User: The target is a DUF4296 domain-containing protein from Ignavibacteria.

Target sequence: MKPVKKDSKIILCSLILLFFSLSCNKNKLSEDVAVKVYVEKIVVEEKYATQPDSIVFYKSKIFSKYNTSEEALKLFMYDLGFKSEFWNNFFKKADEYLIQLKKDRVID

Starting antibody Fv, numbered sequentially along each chain: VH: EVHLVESGGALVKPGGSLKLSCAASGFSIRLYHMSWVRQTPDKRLEWVATIIAGVDLTYYPDSVKGQFTISRDNAKNTLYLQMSSLKSEDTAMYYCSILIYGYLYYWGQGTSVTVSS VL: DVLMTQTPLSLPVSLGDQASISCKSSQSLVASDGTNLLEWYLQKPGQSPKLLVYKASNRFSGVPDRFSGSGSGTDFTLKISRVEAEDLGTYYCFQSYNIPRAFGGGTKLEIK

A model of the two together, with the target as the first chain:
């Protein structure tokens, strides 16, 4: 019989490999998606600042829409780093997207 | 008008703890990255913490990592710096600042922390 | 860590003089798009620091054109073509290229 310990080692190795795969290029957020997720998340948090349940609900819809998670966004932004060159490019794109959302009357 | 007011600086014994506040007005801190910068008595400036808007990621230099914790309360529009295990070399004027495009754009007037027996 | 070295530490001048402040970094501050991630801040007596120059050579809004930033890579200069009383204080360079962010040691501009 296969011991539970062997299955636990296989599951643990799979989880470790999945974690490293999430750190790899194929499982990372693209910059363009990360910009949209970041901006839309902040817009929801500002709009519903006094309604915590609404924040949770609409954030989950954003993450489902882009097939991602808050953890993946944090990892992307951590890897983006505190280097101004990558920082400036990301937040320049974020500002442009926010302006586009206002122009399209998606937000105020 | 954008306005930043630091408070909570005090005389503290070595090993003590202190929590600094930075009250912001004229803008929502939720939308901006913010930093703490300290100025030691010899007038040197040292960056000590940054918090990232929207995701609350934090960055610290090794000199204060594990001792300082930057945080904020978006509902109160206030940034914090929790300091623990204070040493004489932590004696400084502490400024908060808003980052715009990565630059330390607006600075408060500072709050004074003295760590002495 | 990037080491930032400013010289001189003290710069006594007469009003109307030209002033020149050097900042050197232990590694290149050039980003992949060719920009230099180096800033200059001025702290006037009794005040908090204020941004003067970003990306090595761009004057911040409202900064007089007698201030001029130059340099690239590891060697940077701030020049003041004609020093005025309001220019007195301590000047700091700052690298925004890497963590940890770092200031130079400061240059105190003062009257002889």
């Amino acid at each position: 019989m296969k011991p539970v310990k062997k299955d636990s080692k296989i599951i643990l190795c799979s989880l470790i490999l999945l974690f490293f795969s999430l750190s790899c290029n194929k499982n990372k957020l693209s910059e363009d998606v990360a910009v949209k997720v970041y901006v839309e998340k902040i817009v929801v948090e500002e709009k519903y600042a006094t309604q915590p349940d609404s924040i949770v609900f609409y954030k989950s819809k954003i993450f489902s829409k882009y097939n991602t998670s808050e953890e993946a966004l944090k990892l992307f932004m951590y890897d983006l780093g505190f280097k101004s060159e990558f920082w400036n490019n990301f937040f320049k794109k974020a500002d442009e997207y926010l302006i586009q959302l206002k122009k399209d009357r998606v937000i105020d | 008008e954008v306005h930043l007011v630091e408070s909570g600086g005090a005389l503290v014994k070595p090993g003590g703890s202190l929590k600094l506040s930075c009250a912001a007005s004229g803008f929502s801190i939720r939308l901006y990255h913010m930093s703490w910068v300290r100025q030691t008595p010899d007038k040197r400036l040292e960056w000590v913490a940054t918090i990232i808007a929207g995701v609350d990621l934090t960055y610290y230099p090794d000199s204060v990592k594990g001792q300082f914790t930057i945080s904020r309360d978006n509902a109160k529009n206030t940034l914090y710096l929790q300091m623990s295990s204070l040493k004489s070399e932590d004696t400084a004027m502490y400024y908060c600042s808003i980052l715009i495009y990565g630059y330390l754009y607006y600075w408060g007037q500072g709050t004074s922390v003295t760590v002495s027996s | 860590d990037v080491l930032m070295t400013q010289t001189p530490l003290s710069l006594p001048v007469s009003l109307g003089d030209q002033a020149s402040i050097s900042c050197k970094s232990s590694q290149s501050l050039v980003a992949s798009d060719g920009t230099n991630l180096l800033e200059w801040y001025l702290q006037k007596p009794g005040q908090s620091p204020k941004l003067l120059v970003y990306k090595a050579s761009n004057r911040f809004s409202g900064v007089p054109d007698r201030f001029s930033g130059s340099g690239s890579g590891t060697d940077f200069t701030l020049k003041i073509s004609r020093v005025e009383a309001e220019d007195l204080g301590t000047y700091y360079c700052f690298q925004s290229y890497n963590i940890p962010r770092a200031f130079g040691g400061g240059t105190k501009l003062e009257i002889k």

Advisor: All structures and binding effects here are computed predictions, not measurements.

User: VH S28 hydrogen-bonds to target E46, while the backbones of VH A53 and G54 bond to target Y38 and K41. What does VH S28G/A53G/G54L do?

Advisor: Predicted affinity falls, and the complex cannot be modeled reliably. Losing the serine hydroxyl or crowding the CDR-H2 turn with leucine could contribute.

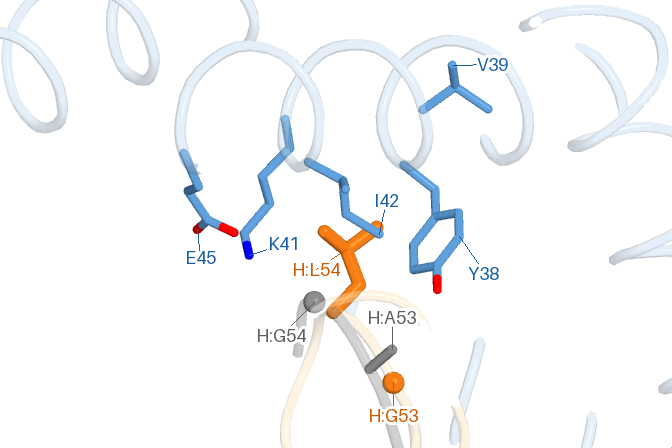
VH G54L and A53G overlaid on the earlier pose near target Y38, K41 and I42, with old side chains gray, new ones orange and target residues blue. These views use one predicted model apiece and draw its polar contacts as dashes; the discussion ignores those that don't recur across predictions.

User: VH R30 lies against target E45 and forms a salt bridge with E46, and VH I52 contacts target W87. What about VH R30E/I52F?

Advisor: Predicted affinity is about unchanged, so the starting design stays. The binding geometry is uncertain, leaving it unclear why an acid is tolerated near two glutamates.

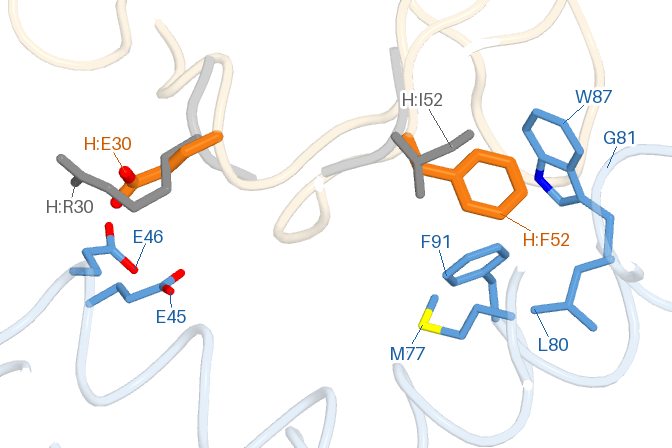
VH R30E and I52F with target E45, E46 and W87.

User: The backbone of VL S32 bonds to target E85, and VL P100 has no consistent partner. What follows from VL S32R/P100L?

Advisor: This variant is expected to enhance affinity greatly and becomes the best design so far. VL R32 rests against target E85 and pairs with target E31, while VL L100 meets target F82. Charge pairing and nonpolar burial may both help.

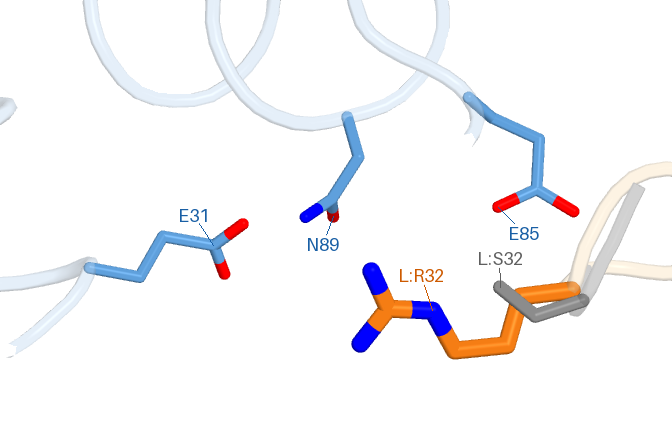
VL S32R near target E31 and E85, with the old binder overlaid on the new pose.

User: VH Y101 grazes target W87 and D95, and VL S96 grazes W87. How does adding VH Y101N and VL S96A fare?

Advisor: Predicted affinity rises, and both are carried forward. Neither new residue makes much contact, but VL N98 gains target K83 and VL I99 gains target F86, suggesting that CDR-L3 settles more closely.

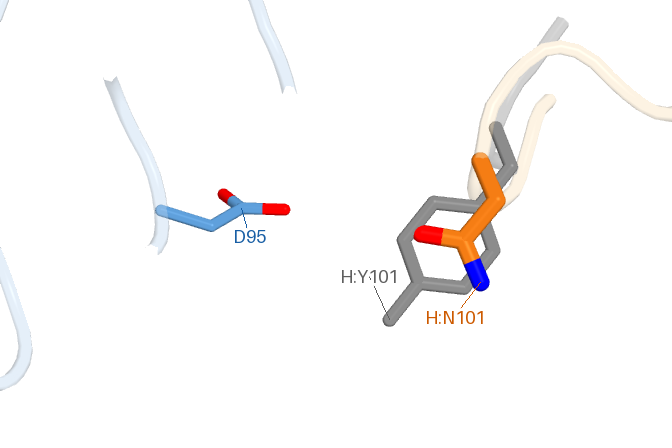
VH Y101N beside target D95.

User: VH H33 contacts target W87 and F91. VH Y59 bonds to the backbone of target M77 and Y78 and touches Y78, G81 and F82. VL R32 now pairs with target E85. What about VH H33F/Y59T with VL R32H?

Advisor: They are predicted to weaken binding sharply, with no dependable placement. Threonine probably lacks tyrosine's reach, and mostly neutral histidine is a poor replacement in a salt bridge.

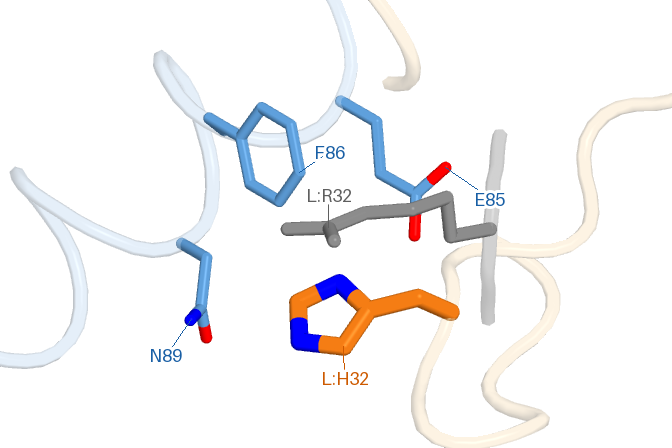
VL R32H with target E85, F86 and N89.

User: VH D56 forms a salt bridge with target K74. VL N98 touches target F82 and K83 and bonds to F82's backbone. What happens with VH D56G and VL N98D?

Advisor: Predicted affinity falls steeply. Neither replacement holds a contact, and the antibody repositions. Losing the salt bridge and loosening CDR-H2 may contribute, though the substitutions cannot be separated.

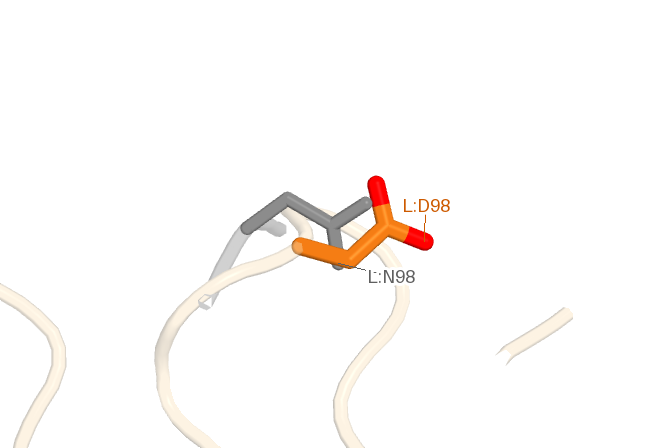
VL N98D with the old binder overlaid on the new pose and no target residue close enough to draw.

User: VH I29 has no regular partner, VH H33 contacts target W87 and F91, and VL N98 sits by target F82 and K83. What about VH I29L/H33M with VL N98D?

Advisor: The combination is expected to enhance affinity, making it the best design so far. In a shifted arrangement, VH L29 meets target V43, E46 and L98, VH M33 keeps F91, and VL D98's backbone bonds to target S84. VH Y32 gains target Y38 and F91, so broader CDR-H1 packing is a plausible reason. The effect of VL N98D may depend on its context.

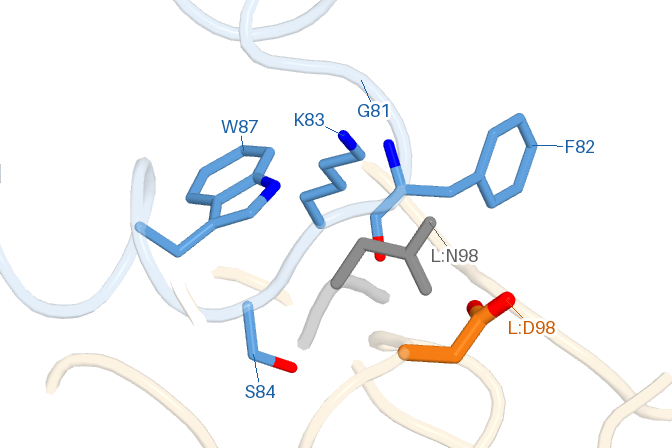
VL N98D with target F82, K83 and S84.

User: VH I52 contacts target W87, VH V55 touches target Y38, L73 and M77, and VL L37 brushes target E85. What do VH I52L/V55I and VL L37Y do?

Advisor: They are expected to reduce affinity substantially. VH L52 keeps W87, VH I55 trades Y38 for K74, and VL Y37 bonds to target N88. However, VH L29 and R30 lose contacts, suggesting that the altered shapes unseat CDR-H1.

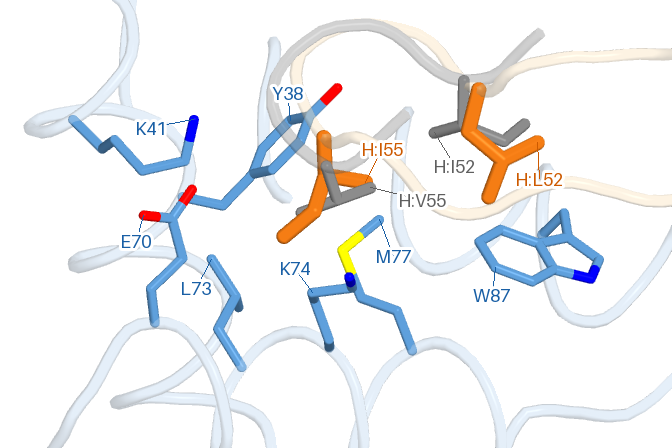
VH V55I and I52L with target Y38, L73, K74, M77 and W87.

User: VL R32 pairs with target E85 and touches F86, and VL D98's backbone bonds to target S84. How about VL R32N/D98R?

Advisor: Predicted affinity drops markedly. VL N32 hydrogen-bonds to E85 without a charge to pair, and VL R98 bonds to the backbone of target F82. VH Y59 and VL I99 both release F82, which probably adds to the cost.

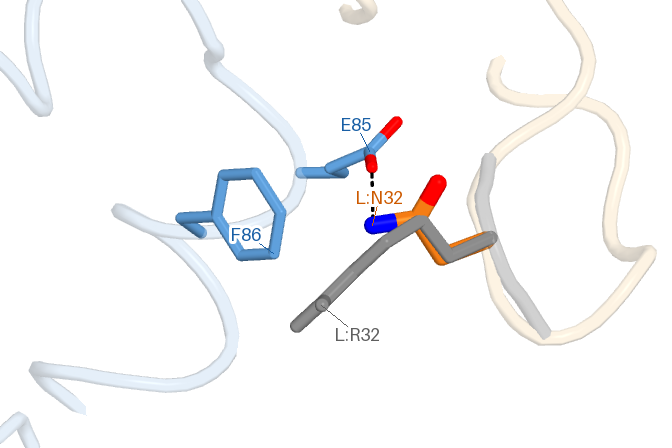
VL R32N near target E85 and F86, with the old binder overlaid on the new pose.

User: VH N101 lightly touches target N88 and D95, and VL D98 bonds to target S84. What comes of VH N101R with VL D98N?

Advisor: This pair is predicted to weaken binding greatly. VL N98 moves to target F82, and VH R101 forms a salt bridge with D95. VH R30 and Y32 lose D95, so the new arginine may displace established partners.

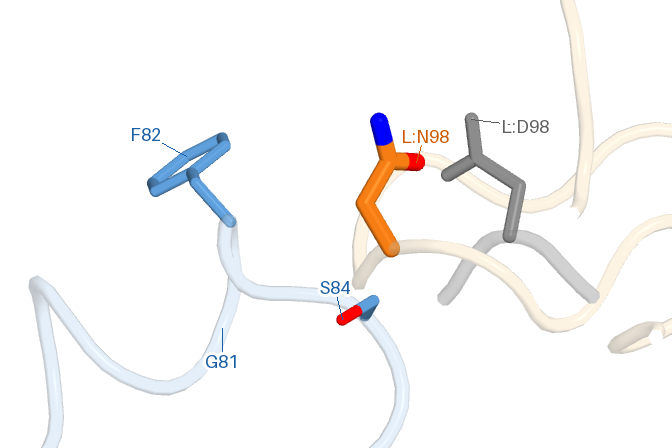
VL D98N with target G81, F82 and S84.

User: The backbones of VL D98 and I99 bond to target S84, and I99 also touches target F82 and W87 and bonds to F82's backbone. What about VL D98Y/I99H?

Advisor: Predicted affinity falls a long way. VL Y98 only skims S84, while VL H99 bonds to target G81 and keeps touching F82. VH Y59 and VL L100 lose F82, perhaps because the two rings distort CDR-L3's fit.

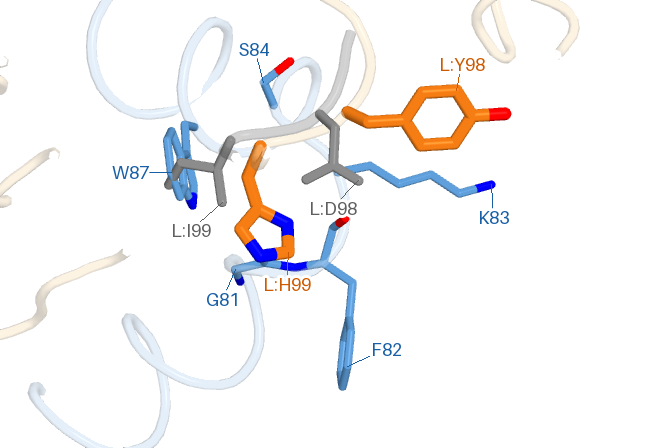
VL I99H and D98Y with target G81, F82, S84 and W87.

User: VH F27 contacts target E46, VH G54's backbone bonds to target K41, and VL A31 touches target E85. And VH F27L/G54S with VL A31L?

Advisor: These are expected to reduce affinity considerably. VH S54 bonds to K41 and touches target I42, and VL L31 keeps E85, but VH L27 disengages. The antibody moves and VH L29 and R30 lose contacts, which likely outweighs the local gain.

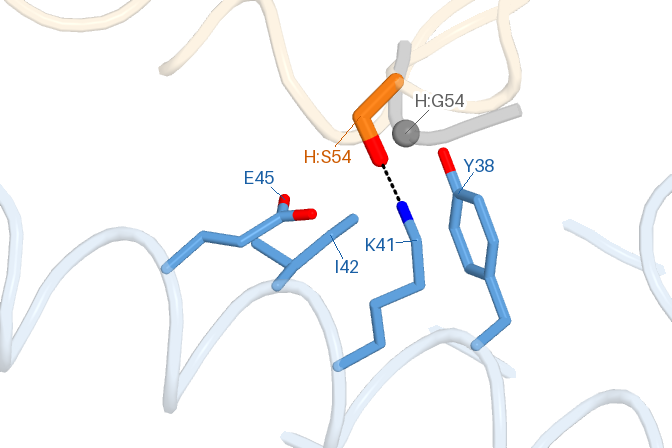
VH G54S with target Y38, K41, I42 and E45.

User: VH F27 touches target E46, and VH L29 sits against target V43, E46 and L98. What does VH F27L/L29M give?

Advisor: Predicted affinity falls. Neither new side chain stays on the target, and VH R30 switches from target D95 to E46. The original shapes seem to hold CDR-H1 in place.

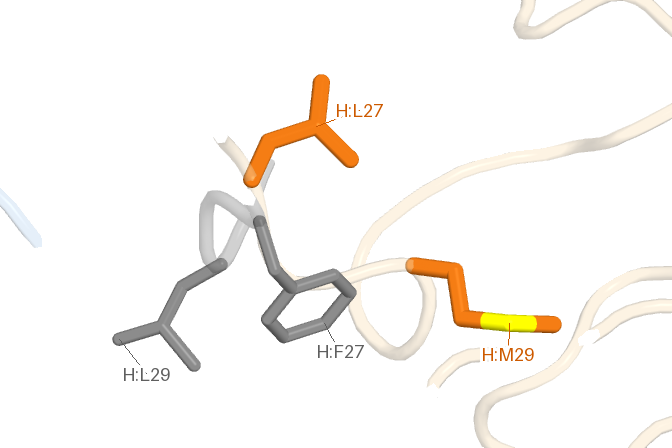
VH L29M and F27L with the old binder overlaid on the new pose and no target residue close enough to draw.

User: VH G54 bonds to target K41, and VL I99 engages target F82, S84 and W87. How do VH G54W and VL I99Y fare?

Advisor: They are predicted to weaken binding severely, and no trustworthy complex emerges. Large rings may not fit where backbone bonds require a close approach.

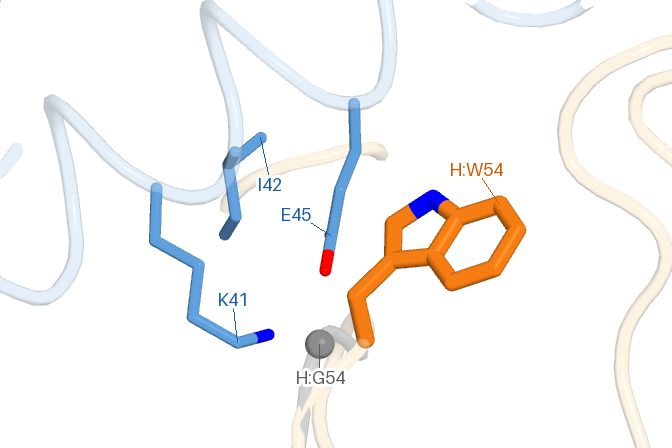
VH G54W with target K41, I42 and E45.

User: VH L29 contacts target V43, E46 and L98. VH Y32 touches target Y38, F91 and A94 and bonds to D95, and VH I52 meets target W87. What about VH L29E/Y32L/I52Y?

Advisor: Predicted affinity falls sharply, with the geometry unresolved. Plausibly, glutamate suits neither the nonpolar patch nor E46, and leucine cannot supply tyrosine's hydrogen bond.

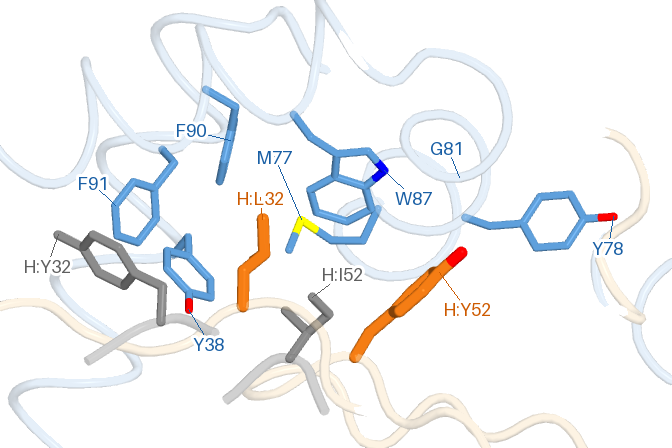
VH Y32L and I52Y with target Y38, M77, W87 and F91.

User: Which design is best overall, and what does this target want?

Advisor: The best carries VH I29L/H33M/Y101N and VL S32R/S96A/N98D/P100L, with far higher predicted affinity than the start and a confidently modeled interface.

Final sequence: VH: EVHLVESGGALVKPGGSLKLSCAASGFSLRLYMMSWVRQTPDKRLEWVATIIAGVDLTYYPDSVKGQFTISRDNAKNTLYLQMSSLKSEDTAMYYCSILINGYLYYWGQGTSVTVSS VL: DVLMTQTPLSLPVSLGDQASISCKSSQSLVARDGTNLLEWYLQKPGQSPKLLVYKASNRFSGVPDRFSGSGSGTDFTLKISRVEAEDLGTYYCFQAYDILRAFGGGTKLEIK

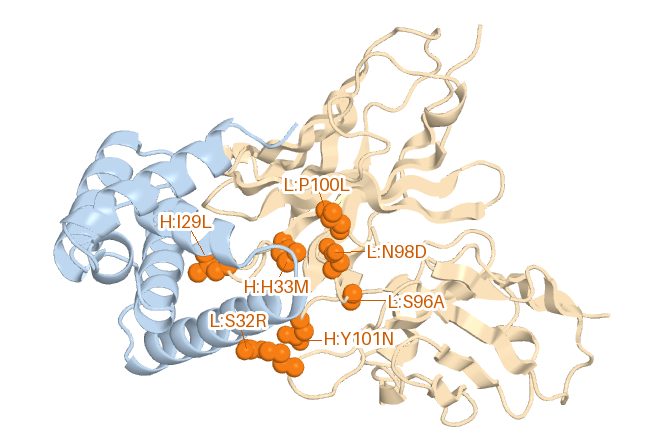
The final complex, with the target pale blue, the binder pale orange and side chains that differ from the start as orange spheres.

Substitutions came in groups, so individual preferences are inferences. In VH, the predictions favor aromatic F27 by target E46, leucine at 29 against target V43 and L98, and R30 and Y32 sharing target D95. Nonpolar VH M33 and I52 cover target F91 and W87. VH A53 and G54 stay small for backbone bonds, V55 and L57 cover target M77, and Y59 reaches target F82.

In VL, they favor a positive charge at 32 for target E85, aliphatic I99 and L100 against target F82, and a CDR-L3 backbone free to bond with target S84. They disfavor side chains at VH 54, rings at VL 99, and new contacts that come at the expense of those around target F82 or D95.